# Side-chain substitutions in a minibinder against HflD

The target is a homolog of the high frequency lysogenization protein HflD, from Gammaproteobacteria.

Target sequence: MMNVADTTLALAGIFQAAELVRQVARKGMVEHIAFDSSIKSILKLEATSTEDVYGGLQGVKLGLQVLVAQLGNQDRTNDRELMRYILGIMFLERKFIKRQDMVNVVQQGVQQAQHLADSTHTTDPEVIALLANFYSQTISTFQHRIQVSGEQRHLENPANANKIRSLLLAGIRSAVLWRQKGGNRWQLLFSRKKIFQFAQQSLERIRDIERFG

Starting binder sequence: NKEEEFLDIIPKDEDEFNIYEVIDILFEMTEEELREILRELLKREEENDDDDDELDDAIIYVFFKAFIYLN

Co-folded model of the target and the binder:
Amino acid sequence: MMNVADTTLALAGIFQAAELVRQVARKGMVEHIAFDSSIKSILKLEATSTEDVYGGLQGVKLGLQVLVAQLGNQDRTNDRELMRYILGIMFLERKFIKRQDMVNVVQQGVQQAQHLADSTHTTDPEVIALLANFYSQTISTFQHRIQVSGEQRHLENPANANKIRSLLLAGIRSAVLWRQKGGNRWQLLFSRKKIFQFAQQSLERIRDIERFG
Amino acid sequence: NKEEEFLDIIPKDEDEFNIYEVIDILFEMTEEELREILRELLKREEENDDDDDELDDAIIYVFFKAFIYLN
């Protein structure tokens, strides 16, 4: 049986990136801890645990919240935008991993971004701009692109455009991780309850940490 | 309050099917239609052991929507 813990965290990473894109596009702002953790996940190409990819379980708290809300709530017709981002990310991941030339560009670019982040910080505007540029050089050249909707004033801001592209890259990174950990369509169909239960338990663990920390 | 797209993805309009049309079709489906498509895909998988990655890419959206909206 595939590792439900690892695949659920990677799914949470995808859901988190999509929600952060929505926040930038609609509100011009992001939840800082979630944003930092999503960008950090791009920079950690090699990690020994799935939680470590996100800097700890709390790094995907937002993604877990979105996942639990979606799986546990029957009235979700207003969440079409979020699902479009998630499905778009999963589609582009499949195309991206088949293009070794693009994978190589992003891998080398991530090393460059990691060095820059080490001398500044993970979400420094220069780090975000660099990641956005690698997204534009590779994934943005596909015929199919993720259409982001929101407030024009926020979408016109170059800094927000960079955040969105870097977050889409983070989503794709989480989709790669999801498949690496054994995620597939059969897990989605047959392990839904286990995924939902693990996500709920993870949120309870995070609440315990925050209450006693 | 006026929603606009700044990071629009410009589709290349040909006779080719694009991902946004697939997504829109999926979100127009009723639960009954989604269940019917899912049943047919499960039957197809039982008859043919292993689809290539191209088919998996095409149907994952159906499975994902079922994951979210069907219990």
């Amino acid at each position: 049986m595939m590792n439900v813990a690892d695949t659920t965290l990677a799914l949470a990473g995808i859901f988190q990136a999509a929600e952060l894109v929505r926040q930038v596009a609609r509100k011009g702002m992001v939840e800082h801890i979630a944003f930092d953790s999503s960008i950090k996940s791009i920079l950690k190409l090699e990690a020994t645990s799935t939680e470590d990819v996100y800097g700890g379980l709390q790094g995907v708290k937002l993604g877990l919240q979105v996942l639990v809300a979606q799986l546990g709530n029957q009235d979700r017709t207003n969440d079409r935008e979020l699902m479009r981002y998630i499905l778009g990310i999963m589609f582009l991941e499949r195309k991206f991993i088949k293009r070794q030339d693009m994978v190589n560009v992003v891998q080398q670019g991530v090393q460059q971004a990691q060095h820059l982040a080490d001398s500044t910080h993970t979400t420094d505007p220069e780090v975000i701009a660099l990641l956005a540029n690698f997204y534009s050089q590779t994934i943005s050249t596909f015929q199919h692109r993720i259409q982001v909707s929101g407030e024009q004033r926020h979408l016109e801001n170059p800094a927000n455009a960079n955040k969105i592209r870097s977050l889409l890259l983070a989503g794709i990174r989480s989709a790669v991780l999801w498949r690496q950990k054994g995620g597939n369509r059969w897990q989605l169909l047959f392990s839904r309850k286990k995924i939902f239960q693990f996500a709920q338990q993870s949120l309870e663990r995070i609440r315990d940490i925050e209450r006693f920390g | 309050n006026k929603e606009e797209e700044f990071l629009d993805i410009i589709p290349k309009d040909e006779d080719e099917f694009n991902i946004y049309e697939v997504i829109d079709i999926l979100f127009e489906m009723t639960e009954e239609e989604l269940r019917e498509i899912l049943r047919e895909l499960l039957k197809r998988e039982e008859e043919n052991d292993d689809d290539d990655d191209e088919l998996d890419d095409a149907i994952i959206y159906v499975f994902f929507k079922a994951f979210i909206y069907l219990n």

All structures and binding effects described here are computed, not measured.

## The binder's helix 2

Step 1. Binder Y20 touches target R84 and hydrogen-bonds to the target backbone at R145, I146 and Q147. What does Y20→F do?

Result: Predicted binding is about the same. F20 loses those hydrogen bonds but keeps contact with target R84, R145 and I146, suggesting the hydroxyl is dispensable. The starting design remains the baseline.

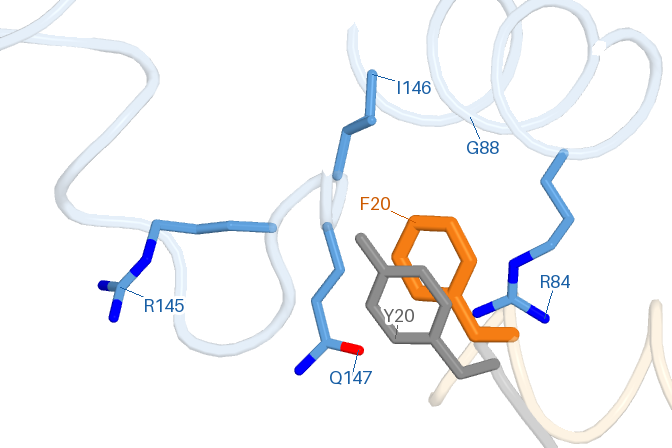
Y20→F near target R84 and R145–Q147, with the old side chain gray, the new one orange and target residues blue. The close-ups each come from a single predicted structure, whose polar contacts are dashed; the description keeps to bonds found in a majority of the models.

Step 2. Binder I19 rests against target F91 and H144. How does I19→L fare?

Result: Predicted affinity holds steady, so the baseline stays. Leucine, similar in size and equally nonpolar, meets the same residues.

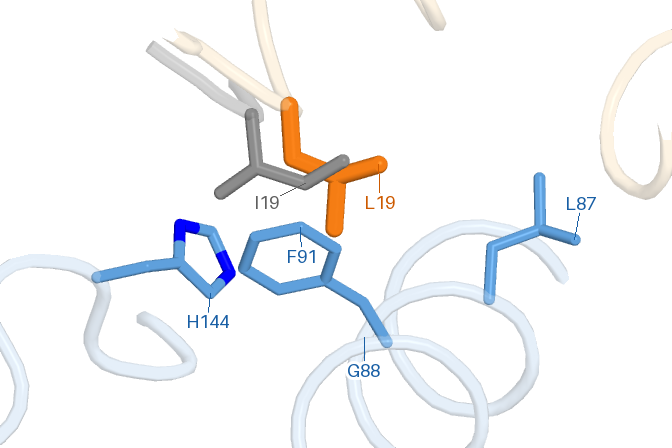
I19→L near target F91 and H144.

## Helices 4 and 1

Step 3. Binder K65, in helix 4, has no lasting contact with the target. Does K65→F matter?

Result: The modelled interaction gets much stronger, and this design becomes the baseline. The binder settles differently, bringing its Y61 against target M90. F65 itself makes no consistent contact here, so direct contacts do not explain the gain.

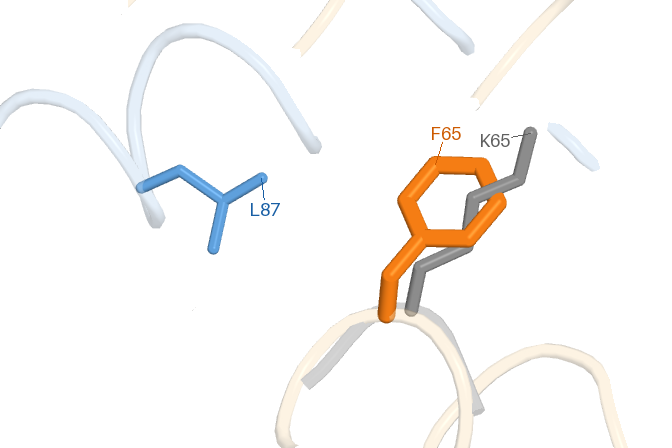
K65→F near target L87.

Step 4. Binder Y61, also in helix 4, now touches target M90 and F91. What follows from Y61→F?

Result: Predicted affinity increases, and F61 is kept. The binder repositions again, with the ring against target L87 and F91. This nonpolar patch probably suits a ring without a hydroxyl.

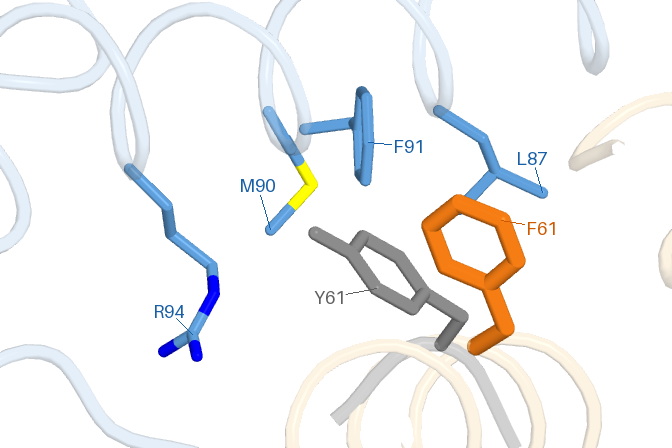
Y61→F near target L87, M90 and F91.

Step 5. In the binder, D8 contacts target S140, R145 and R165, D56 pairs with target R94, L70's backbone bonds to target R192, and K2 is free. What do K2→M, D8→E, D56→E and L70→I do together?

Result: Predicted binding is essentially unchanged, and none is kept. E8 loses its contacts, E56 forms a salt bridge with target R185, I70 retains the backbone bond and M2 stays free. Individual effects cannot be separated.

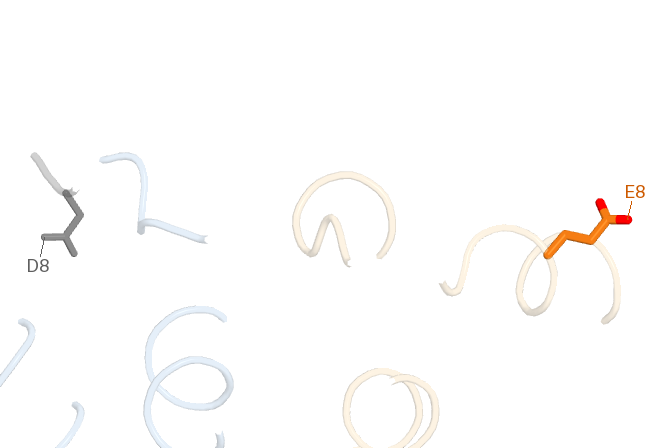
D8→E, with the old binder overlaid on the new pose and no target residue near enough to draw.

Step 6. Binder D57, in helix 4, touches target F91 and forms a salt bridge with target R94. What happens with D57→R?

Result: The modelled interaction gets weaker, so D57 stays. Arginine gives up the bridge and sits near target K98, where like charges probably repel.

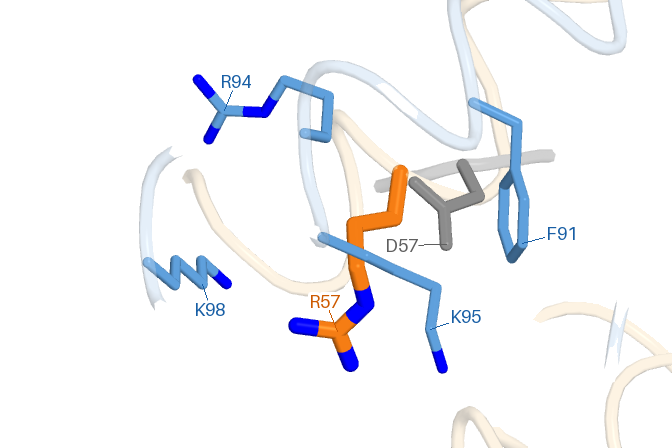
D57→R near target R94 and K98.

Step 7. Binder I60, in helix 4, leans on target R185. What is the effect of I60→F?

Result: Predicted binding is stronger, and F60 joins the baseline. It reaches target M90, W178 and L188 as well as R185, apparently filling nonpolar space that isoleucine leaves open.

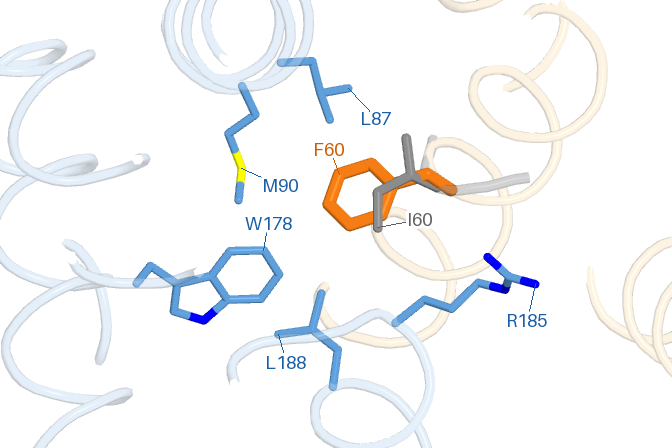
I60→F near target M90, W178, R185 and L188.

Step 8. In the current baseline, binder F65 lies against target M83 and L87. How does F65→A compare?

Result: Predicted affinity decreases, and F65 is retained. Alanine reaches neither residue, suggesting that nonpolar bulk is useful here.

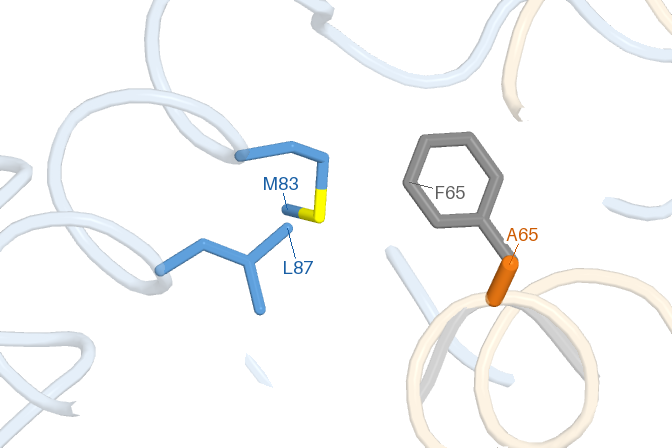
F65→A near target M83 and L87.

Step 9. Binder E3, in helix 1, does not engage the target. What does E3→V change?

Result: The modelled interaction is about as strong as before, and the baseline stands. Valine also stays clear of the target.

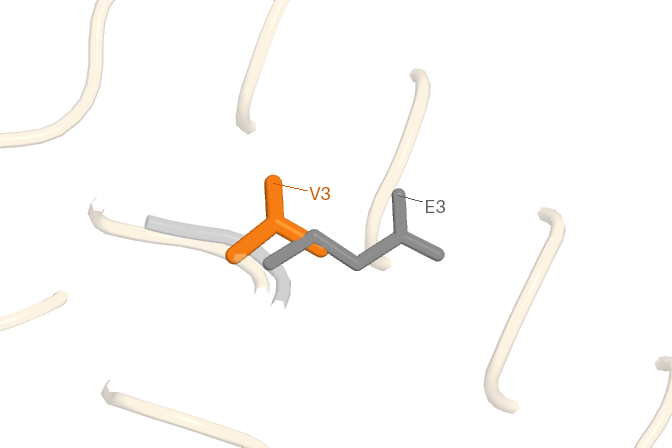
E3→V, with no target residue near enough to draw.

## Helices 2 and 4 and their neighboring loops

Step 10. Binder D15 grazes target Q143, binder F17 and I19 touch target F91, and binder F60 contacts target M90, W178, R185 and L188. What comes of combining D15→E, F17→L, I19→F and F60→I?

Result: Predicted binding is weaker, and the set is dropped. E15 is free, L17 keeps target F91, and F19 adds target L87 and G88. I60 loses target M90, W178 and L188. Undoing step 7 plausibly contributes, though the other substitutions may too.

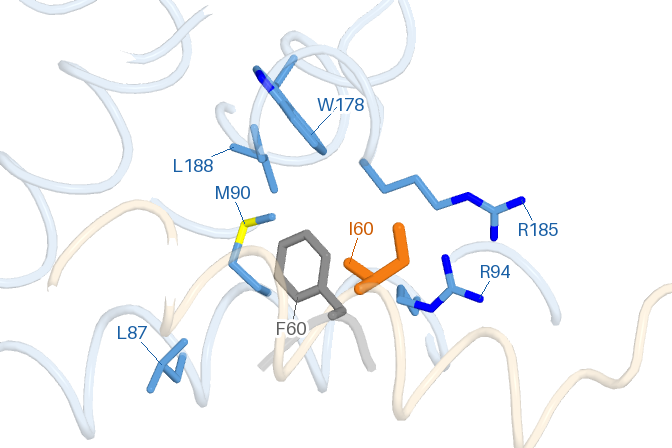
F60→I near target M90, R94, W178 and R185.

Step 11. Binder F61 sits against target L87 and F91. What does F61→Q do?

Result: Predicted affinity decreases, so F61 remains. Glutamine hydrogen-bonds to the backbone of target L87 but loses target F91. The polar bond seems a poor substitute for ring contact.

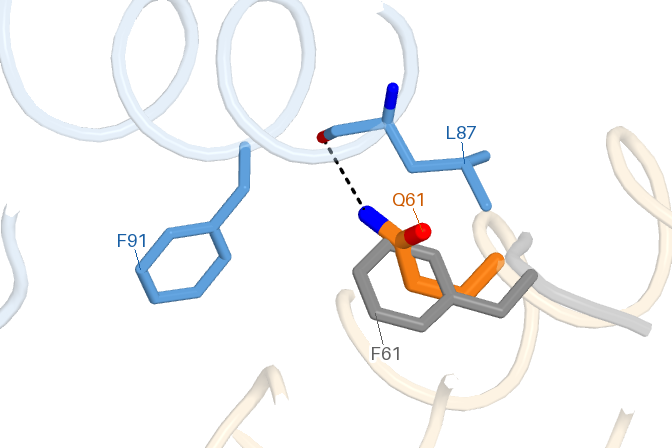
F61→Q near target L87 and F91.

Step 12. Binder F64, in helix 4, nestles among target F15, M83, I86, L87, M90 and L188. How does F64→L fare?

Result: The modelled interaction gets weaker, and F64 stays. Leucine no longer reaches target F15, M83 or I86, and probably underfills the pocket.

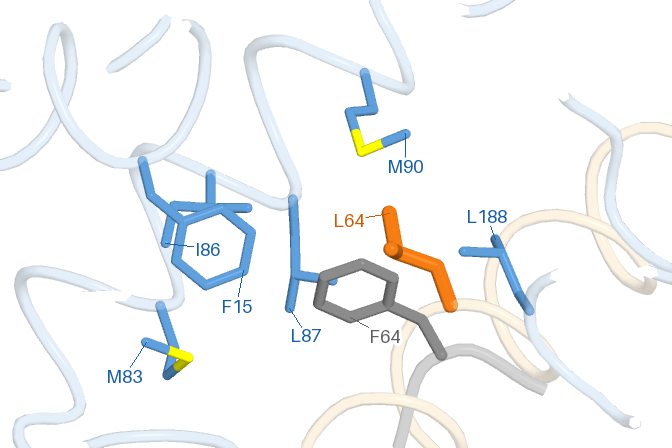
F64→L near target F15, M83, I86 and L87.

Step 13. Binder Y20 contacts target R84, H144 and Q147, while binder D51 is free. Binder D57 pairs with target R94, and binder F63 touches target R185, W186 and L189. What do Y20→D, D51→Y, D57→T and F63→S do together?

Result: Predicted binding is stronger, and all four enter the baseline. D20 only skims the target, Y51 is free, T57 touches target F91 and hydrogen-bonds to R94, and S63 keeps only target L189. Salt bridges appear from binder E16, D24 and D56 to target K95, R80 and R185, respectively. These may offset the lost contacts, but no single substitution can be credited.

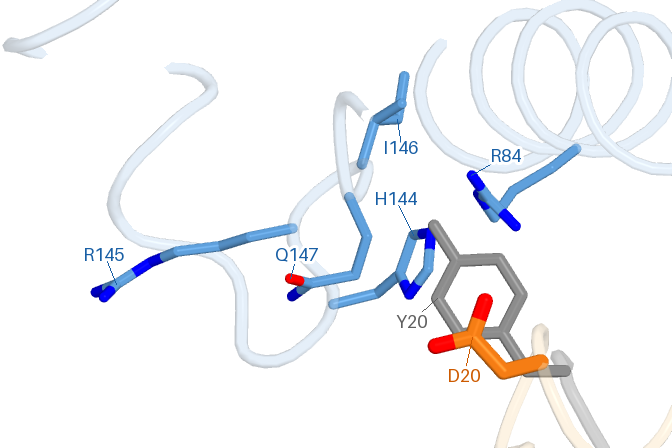
Y20→D near target R84, H144 and Q147.

Step 14. Binder F60 now touches target M90 and W178. What follows from F60→M?

Result: Predicted affinity is little changed, and F60 stays. Methionine loses target W178 but keeps M90, so a long nonpolar side chain may serve as well as a ring.

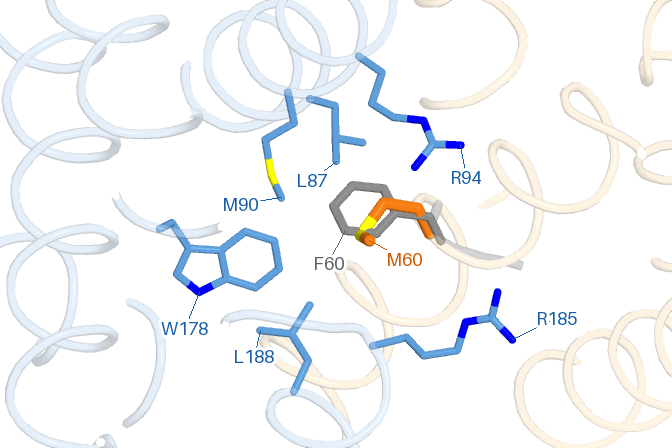
F60→M near target M90 and W178.

## Helix 2 and the start of helix 4

Step 15. Binder I19 still rests on target F91 and H144. Does I19→V make a difference?

Result: Predicted binding stays level, and the baseline keeps I19. The smaller valine reaches both residues, suggesting a tolerant site.

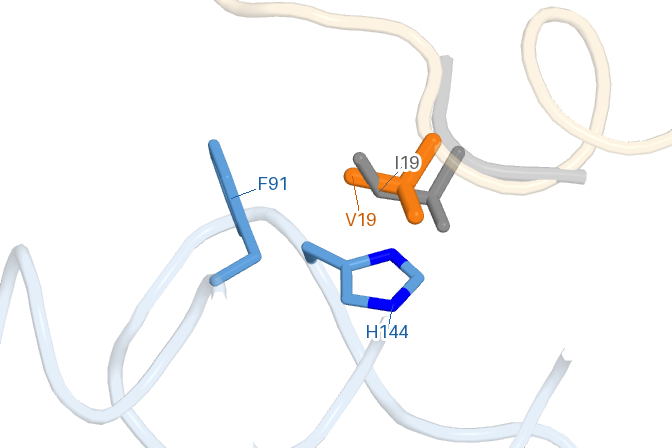
I19→V near target F91 and H144.

Step 16. Binder E28, in helix 2, has no regular partner on the target. What happens with E28→D?

Result: The modelled interaction holds about steady, so E28 stays. Aspartate forms a salt bridge with target R80, perhaps too exposed to water to add much.

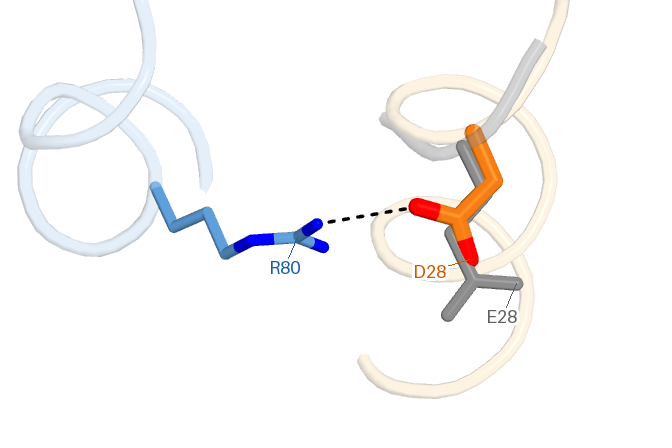
E28→D near target R80.

Step 17. Binder F27, in helix 2, lies along target D79, R80 and M83. How does F27→L compare?

Result: Predicted affinity is similar, and F27 is retained. L27 touches target R80 and makes a backbone hydrogen bond to target R76. Binder I23 picks up target M83, possibly compensating for the ring.

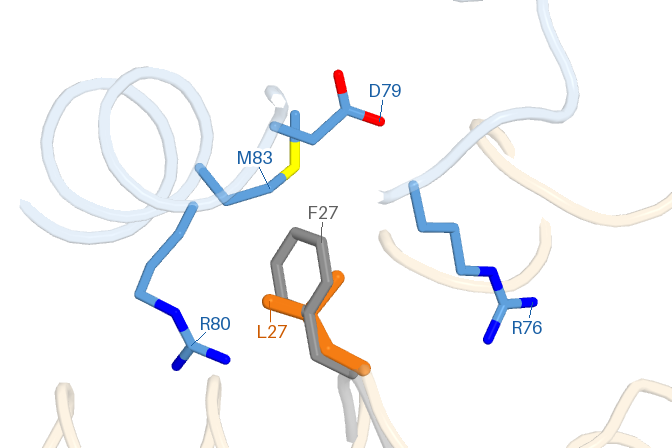
F27→L near target R76, D79, R80 and M83.

Step 18. Binder D53, in helix 4, forms a salt bridge with target K98. What does D53→N do?

Result: Predicted binding is much the same, leaving the baseline in place. Neutral asparagine loses the bridge, but binder E14 pairs with target R94 and K98, which may make up for it.

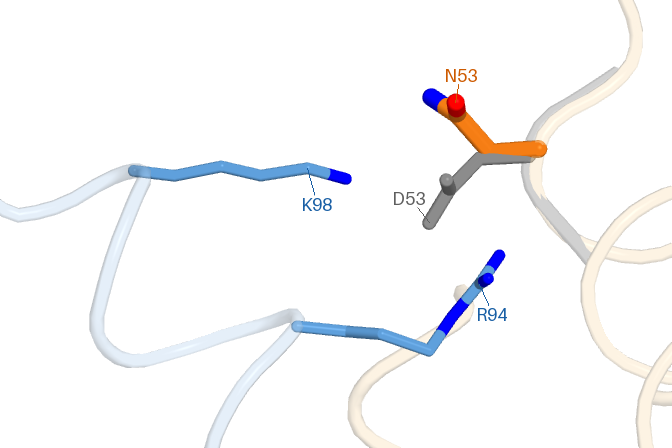
D53→N near target R94 and K98.

## What the target wants from a binder

The best design comes from step 13 and carries Y20→D, D51→Y, D57→T, I60→F, Y61→F, F63→S and K65→F. Its predicted binding is much stronger than the starting design's, and its interface is modelled with confidence.

Final binder sequence: NKEEEFLDIIPKDEDEFNIDEVIDILFEMTEEELREILRELLKREEENDDYDDELDTAIFFVSFFAFIYLN

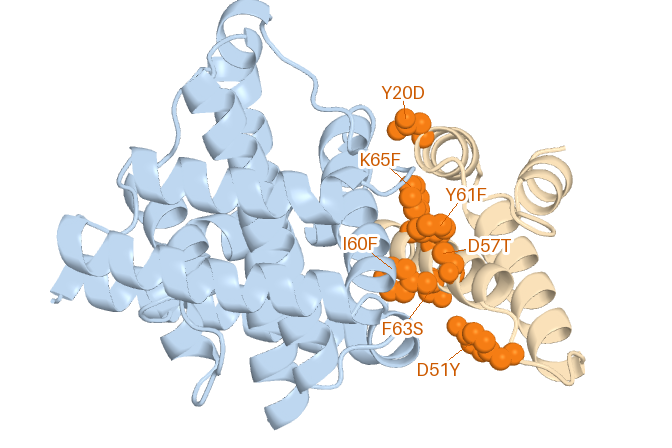
The final complex, with the target pale blue, the binder pale orange and side chains that differ from the start as orange spheres.

The predictions favor large nonpolar side chains along binder helix 4. Phenylalanine suits position 61 against target F91, position 64 in the pocket lined by target F15, I86, L87 and M90, and position 65 beside target L87. Position 60 takes phenylalanine or methionine against target M90. Binder F67 also contacts target L11, L71, L188 and I195 and makes a backbone bond to R192, though it is never varied.

Around this core, the predictions favor acidic or neutral polar residues facing target R80, R94, K95, K98 and R185, although an individual salt bridge can matter little. Binder positions 19 and 27 tolerate other nonpolar residues, and position 20 does not need a ring. The changes to avoid, by these predictions, are a positive charge at binder position 57, a polar replacement for the ring at 61, and smaller side chains at 64 or 65.